Researcher: The target is limonene-1,2-epoxide hydrolase from Streptomycetaceae: MQQTDARTVVTEYVTRLAAGERDAAIALFAEDATWTYPGNLELSRTWHGKQEIFGDFLGQVGTLFAPDGLPTLTLTHVLADGPQAVAEWTAVGKAANGAAYENHCLGVFTVENGLITAVREYLDTHHVAQTLLA

The starting design is a 91-residue minibinder: SSIFAAFARVLEEMAERGELDPSAAELLAGKIEKFAEKARELGLDSDEEVAKVFSSKRRFELFKIIRNSKGKSVEEAAEAIDAFREKVFGR

The two are predicted to dock like this:
């Protein structure tokens, strides 16, 4: 049985999501995984399980962008230590109200048995408030 | 407006995944189009102007109404969308 390390799993997640391979990206998560969105915004909470993360959280994020401005994601760095990896990526798009959006994001991912079990995300929440949530 | 197109797309995706009948999704998308009609009646001619009325909080609320339409009759879902439109735009 081969175990896939945290760097490889997280790199694949961001790469597949950036390529629009949504189902392949979702498959890298444990069913009871968590995703913590930073700050004190409306979306700022810990989302529990794949249905909340990919159905509710990311579904609501999608309503914040113009249809022709869905964000382009670019993986910029990955660092790993044991079961954890830190990934940095950029997200560039257009808010539903027409404002230009660009954020430099970081996630601390925990990987167990080849699956992501937890993500803590960090980004410029002020920019989110001024563009996506305006 | 592109804001309302996002919600029609959510319905289309739900139908593609089998969460709604395609005919139900099409009917509910028609209810979403009435938001755009009302915005035009009120003179809201840009996405920026629409977003002032149809804030992110209201967009999240509509998203939840749409996601909750699976497991409801199409009539119940349509009534929820219509009621929300009246709440957002008033009379």
């Amino acid at each position: 049985m081969q175990q896939t390390d945290a760097r490889t799993v997280v790199t694949e997640y961001v790469t597949r999501l950036a390529a629009g391979e949504r189902d392949a990206a979702i498959a890298l998560f444990a069913e009871d995984a968590t995703w913590t969105y930073p700050g004190n915004l409306e979306l700022s909470r810990t989302w529990h399980g794949k249905q909340e993360i990919f159905g509710d959280f990311l579904g609501q994020v999608g309503t914040l962008f113009a249809p022709d401005g869905l964000p382009t994601l670019t993986l910029t760095h990955v660092l790993a230590d044991g079961p954890q990896a830190v990934a940095e990526w950029t997200a560039v798009g257009k808010a539903a109200n027409g404002a230009a959006y660009e954020n430099h994001c970081l996630g601390v991912f925990t990987v167990e048995n080849g699956l992501i079990t937890a993500v803590r995300e960090y980004l410029d929440t002020h920019h989110v408030a001024q563009t996506l949530l305006a | 407006s592109s804001i309302f197109a996002a919600f029609a797309r959510v319905l289309e995706e739900m139908a593609e995944r089998g969460e709604l009948d395609p005919s139900a999704a099409e009917l509910l998308a028609g209810k979403i189009e009435k938001f755009a009609e009302k915005a035009r009646e009120l003179g809201l001619d840009s996405d920026e102007e629409v977003a002032k009325v149809f804030s992110s909080k209201r967009r999240f609320e509509l998203f939840k109404i749409i996601r909750n339409s699976k497991g409801k009759s199409v009539e119940e879902a349509a009534e929820a969308i219509d009621a929300f439109r009246e709440k957002v735009f008033g009379r």

Where do they meet?

Modeller: The structures and outcomes here are all computed, with no measured affinity behind them. The site centres on a helical stretch of the target from Gly55 to Leu64, flanked by loops and the target's C-terminal end. From binder helix 4, Phe60 and Phe63 lie against this stretch, while Ser56 and Arg59 hydrogen-bond to the backbone of target Leu133 and Thr63, respectively. From binder helix 1, Ser2 meets target Pro67 and Phe7 meets target Thr63.

Researcher: The first trial swaps binder phenylalanine 63 to tyrosine. Does this variant show enhanced affinity over the start?

Modeller: Yes, predicted affinity is enhanced. The phenylalanine rests against target Asp56, Gly59 and Gln60. Tyrosine keeps the latter two, adds packing with target Gly55 and Thr63, and hydrogen-bonds to the Gly55 backbone. Glycines leave a helix's backbone exposed, which probably suits a flat ring tipped with a hydroxyl. Although binder Ser56 loses its hydrogen bond, this design becomes the current lead.

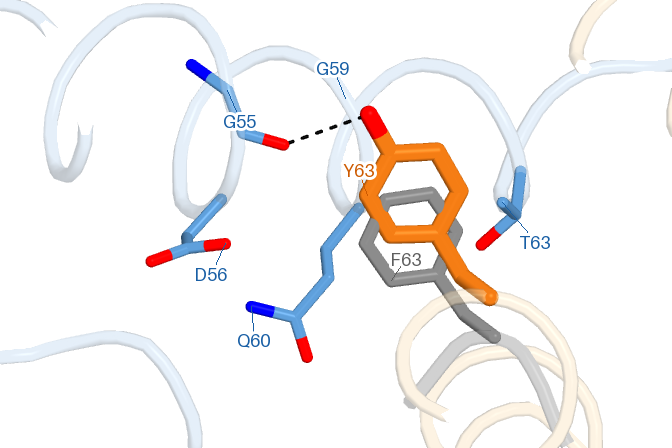
Binder phenylalanine 63 to tyrosine, with the old side chain gray, the new one orange, and target Gly55, Asp56, Gly59, Gln60 and Thr63 blue. Throughout, dashed lines are the polar contacts of just the one model drawn; the description keeps to bonds found in a majority of the models.

Researcher: Does swapping serine 2 to phenylalanine improve the current lead's affinity?

Modeller: No, predicted affinity drops. In the current lead, the serine only grazes target Pro67, whereas phenylalanine packs against it. Aromatic rings often pair well with proline, so this contact doesn't explain the loss.

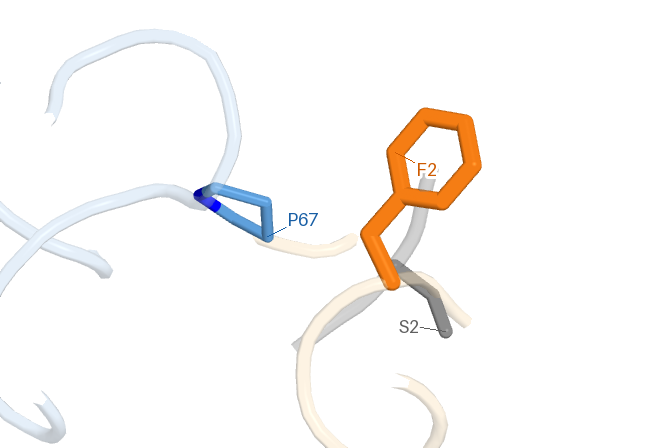
Binder serine 2 to phenylalanine, beside target Pro67.

Researcher: Can you tell me whether phenylalanine 7 to tyrosine improves or worsens binding?

Modeller: It worsens predicted binding. Both rings lie against target Thr63, and the added hydroxyl gains no hydrogen bond to the target. Beyond that, the contacts offer no explanation.

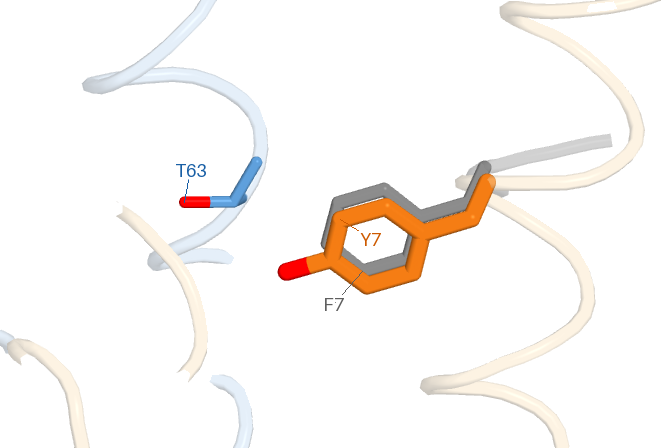
Binder phenylalanine 7 to tyrosine, beside target Thr63.

Researcher: Weaker or stronger: the binder with tyrosine 63 to threonine?

Modeller: Weaker, as modelled. Threonine still touches target Gly59 and Gln60, but gives up the backbone hydrogen bond and the packing with target Gly55 and Thr63, presumably for lack of reach. New contacts elsewhere, including a salt bridge from binder Glu13 to target Arg22, don't make up the difference.

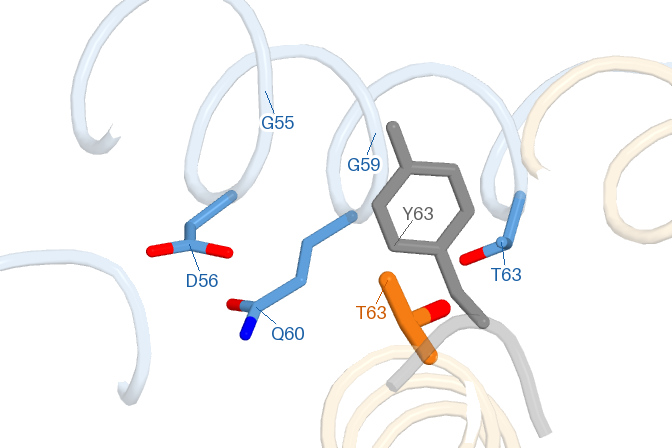
Binder tyrosine 63 to threonine, with target Gly55, Gly59, Gln60 and Thr63.

Researcher: Does lysine 57 to asparagine favour binding or disfavour it?

Modeller: The prediction is that it disfavours it. Either side chain on helix 4 only brushes target Glu42. Removing a positive charge near that acid may cost some attraction, though the contacts alone don't settle it.

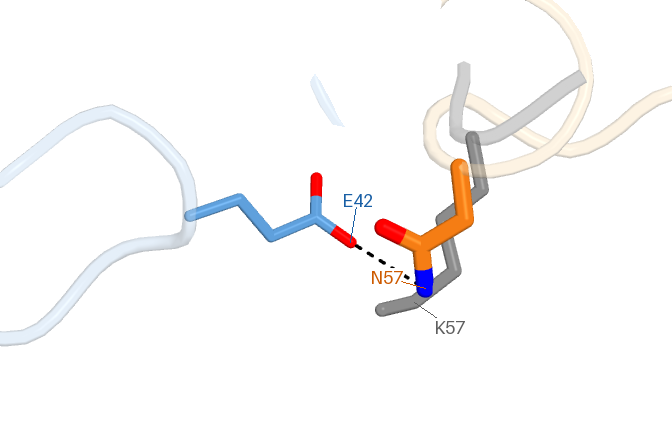
Binder lysine 57 to asparagine, near target Glu42.

Researcher: With tyrosine 63 to asparagine, is binding tightened or loosened?

Modeller: Greatly loosened, by the look of the prediction. Asparagine touches target Gln60 and hydrogen-bonds to target Thr63, but loses hold of Gly55 and Gly59. A small amide seems a poor substitute for the ring's broad face, even with gains elsewhere, such as a hydrogen bond from binder Glu19 to target Gln51.

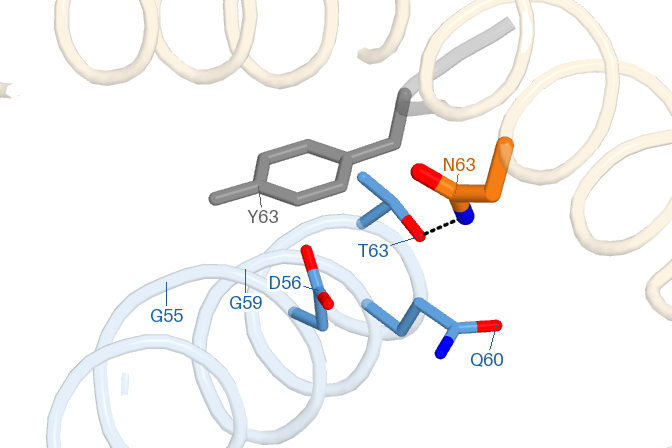
Binder tyrosine 63 to asparagine, with target Gly55, Gly59, Gln60 and Thr63.

Researcher: Does the tyrosine 63 to leucine variant show enhanced affinity over the current lead?

Modeller: No, computed affinity is sharply diminished. Leucine retains packing with target Gly59 and Gln60, but loses Gly55 and Thr63, and its side chain cannot hydrogen-bond. Binder Arg67 picks up target Gly55 and a salt bridge to Asp56, without rescuing the design. Hydrophobic bulk alone appears insufficient here.

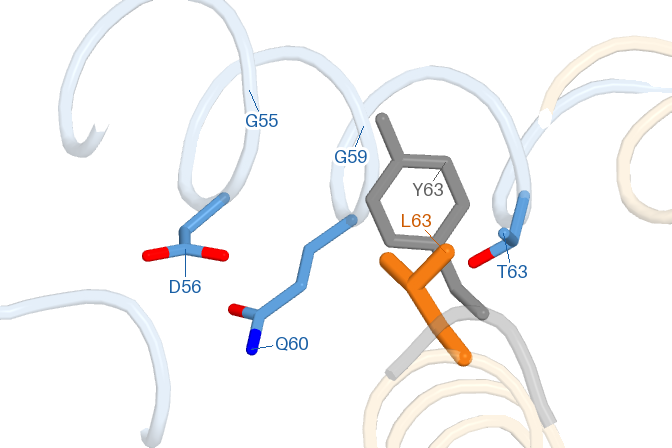
Binder tyrosine 63 to leucine, with target Gly55, Asp56, Gly59, Gln60 and Thr63.

Researcher: Tell me whether phenylalanine 7 to arginine improves affinity.

Modeller: No, predicted affinity drops steeply. Ring packing against target Thr63 gives way to a hydrogen bond with its backbone. Binder Ala6 now touches that threonine, while binder Arg59 shifts its hydrogen bond from there to the backbone of target Ala134. Both the missing ring and this rearrangement may contribute.

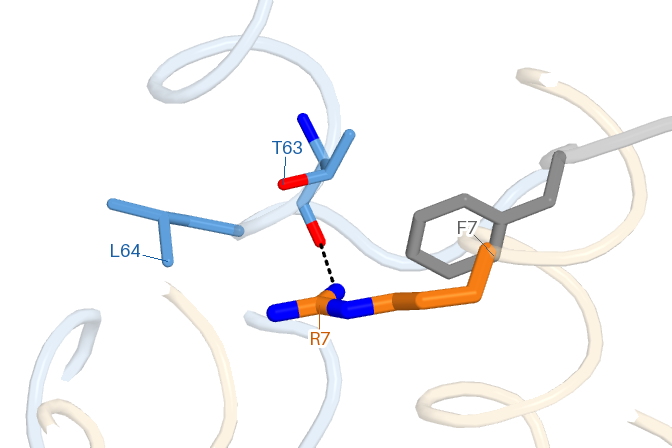
Binder phenylalanine 7 to arginine, beside target Thr63 and Leu64.

Researcher: Does lysine 64 to arginine improve or worsen binding?

Modeller: It worsens modelled binding. The lysine, on helix 4, hardly reaches target Gln60, while arginine hydrogen-bonds to it. That gain leaves the result unexplained, though in general a new hydrogen bond has to repay the cost of displacing water.

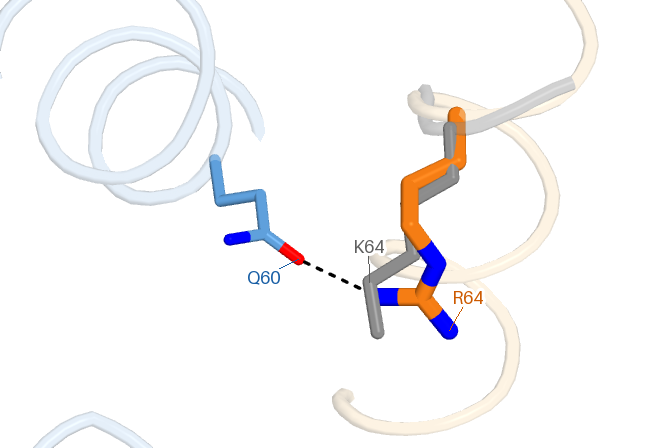
Binder lysine 64 to arginine, beside target Gln60.

Researcher: Weaker or stronger: the binder with tyrosine 63 to glutamine?

Modeller: Much weaker, in the prediction. Glutamine preserves the hydrogen bond to the target's Gly55 backbone and still meets target Gly59, Gln60 and Thr63, but no longer packs against Gly55. Binder Arg67 gains the same contacts as in the leucine trial. I infer that the hydrogen bond is not enough without the rigid, flat ring.

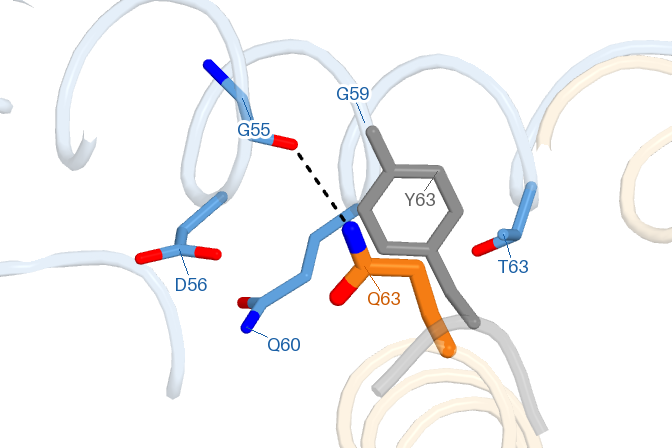
Binder tyrosine 63 to glutamine, with target Gly55, Gly59, Gln60 and Thr63.

Researcher: Does phenylalanine 60 to methionine favour binding or disfavour it?

Modeller: It favours it, as computed. Both side chains sit in the largely hydrophobic patch formed by target Leu43, Leu64 and Leu133, with Glu42 and Gln60. Elsewhere, binder Ser56 regains its hydrogen bond to target Leu133, binder Lys64 settles against target Gln60, and binder Ala51 replaces Ile3 against target Ala96. Flexible methionine may let helix 4 seat more comfortably. The current lead now carries Met60 and Tyr63.

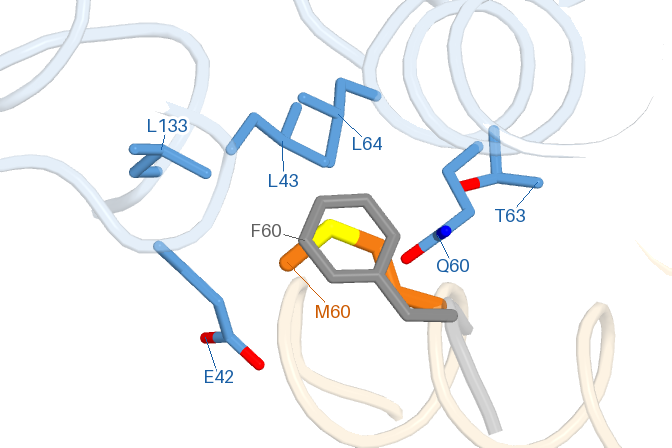
Binder phenylalanine 60 to methionine, among target Glu42, Leu43, Gln60, Leu64 and Leu133.

Researcher: With leucine 27 to glutamate, is binding tightened or loosened?

Modeller: Seemingly neither, going by the prediction. This position is on binder helix 2, and neither residue makes a lasting contact with the target, which may be why the charge is tolerated. The swap is not kept.

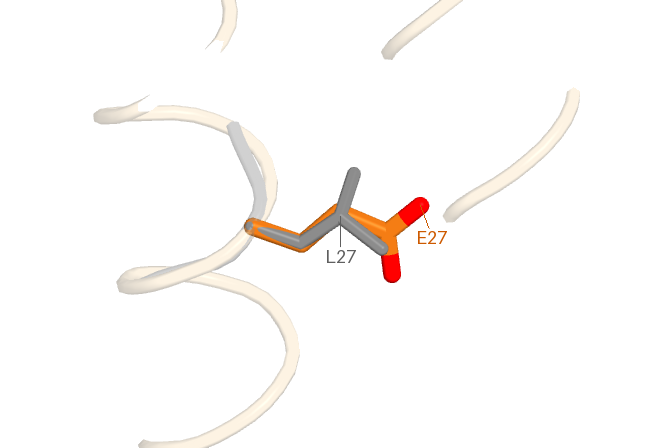
Binder leucine 27 to glutamate, with no target residue close enough to draw.

Researcher: Does the valine 10 to alanine variant show enhanced affinity over the current lead?

Modeller: No, expected affinity is comparable. Neither side chain on helix 1 engages the target consistently. A salt bridge appears between binder Arg67 and target Asp56 with no evident benefit, and the valine stays.

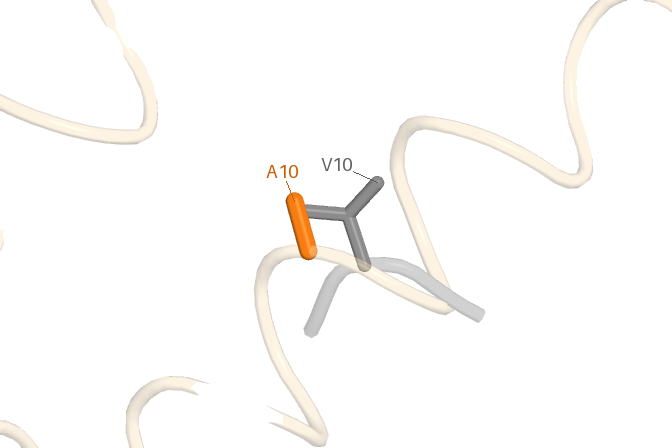
Binder valine 10 to alanine, with no target residue near enough to show.

Researcher: Does serine 56 to leucine improve the binder's affinity?

Modeller: No, predicted affinity drops a long way. Serine nestles against target Leu133 and hydrogen-bonds to its backbone. With leucine, the binder cannot be placed reliably, so its new contacts are unknown. A larger side chain with no hydroxyl plausibly spoils this close approach.

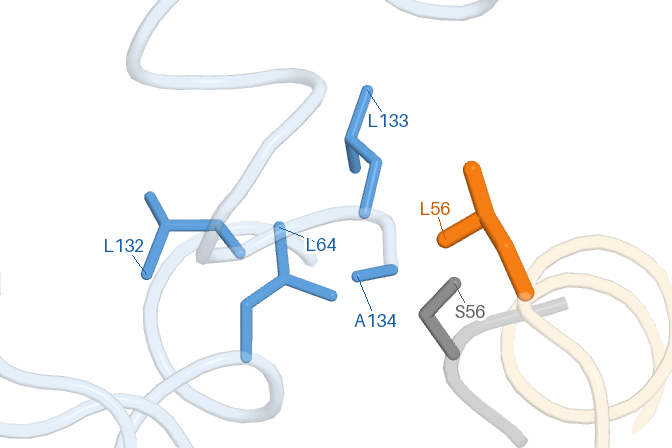
Binder serine 56 to leucine, with target Leu64, Leu132, Leu133 and Ala134.

Researcher: Can you tell me whether phenylalanine 7 to lysine improves or worsens binding?

Modeller: It is predicted to worsen it. Lysine lies against target Thr63 as the ring does, so the contacts show no clear cause. Together with the tyrosine and arginine trials, this suggests that the spot prefers a wholly nonpolar side chain.

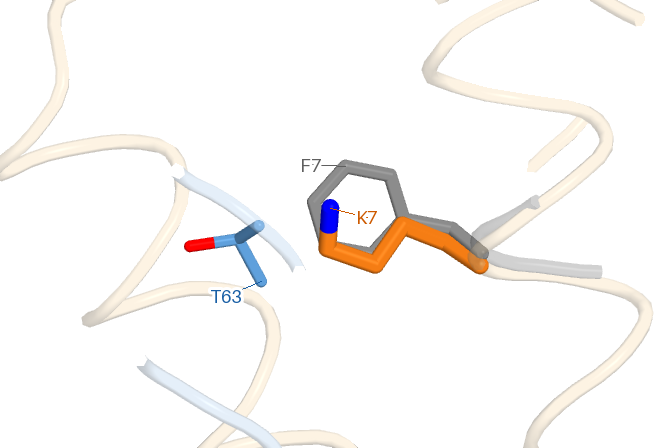
Binder phenylalanine 7 to lysine, beside target Thr63.

Researcher: Weaker or stronger: tyrosine 63 to leucine, now with Met60 in the binder?

Modeller: Far weaker, as predicted for this swap before. Tyrosine supplies the hydrogen bond to target Gly55 and packing along that helix. This time the leucine variant has no trustworthy modelled placement to compare, but Met60 apparently does not make the tyrosine dispensable.

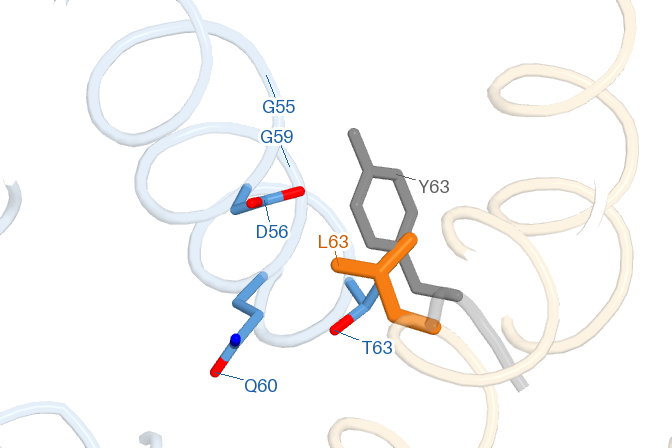
Binder tyrosine 63 to leucine, with target Gly55, Gly59, Gln60 and Thr63.

Researcher: Which design comes out best overall?

Modeller: The one combining phenylalanine 63 to tyrosine with phenylalanine 60 to methionine. It is predicted to bind far better than the start, and its interface is modelled with confidence. Its sequence is: SSIFAAFARVLEEMAERGELDPSAAELLAGKIEKFAEKARELGLDSDEEVAKVFSSKRRMELYKIIRNSKGKSVEEAAEAIDAFREKVFGR

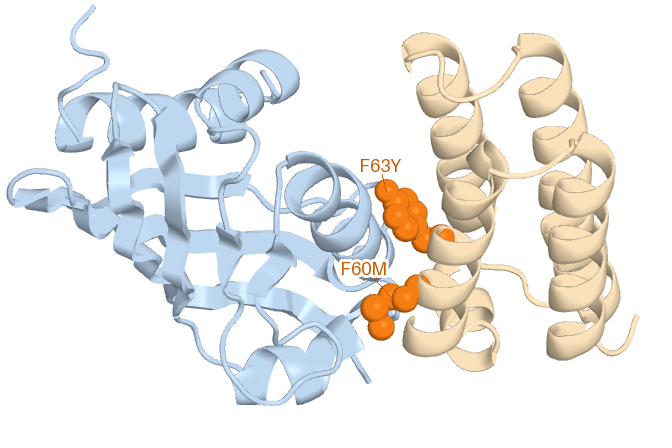
The final complex, with the target pale blue, the binder pale orange, and binder Met60 and Tyr63 as orange spheres.

Researcher: What does this target want from a binder?

Modeller: The predictions favour an interface carried by binder helix 4. Position 63 does best with tyrosine, laying a ring across target Gly55 and Gly59 while bonding to the backbone. Position 60 prefers flexible, hydrophobic methionine to phenylalanine among the target's leucines. At 56, small, polar serine suits the approach to target Leu133, and Arg59 supplies another backbone hydrogen bond, though no trial tests it directly. On helix 1, the predictions favour keeping Phe7 against target Thr63.

They argue against replacing the binder's Tyr63 with smaller polar or aliphatic residues, putting polar or charged groups at 7, adding bulk at 2 or 56, and using asparagine at 57 or arginine at 64. An extra contact is an unreliable guide by itself, since several swaps add hydrogen bonds or salt bridges and still weaken predicted binding.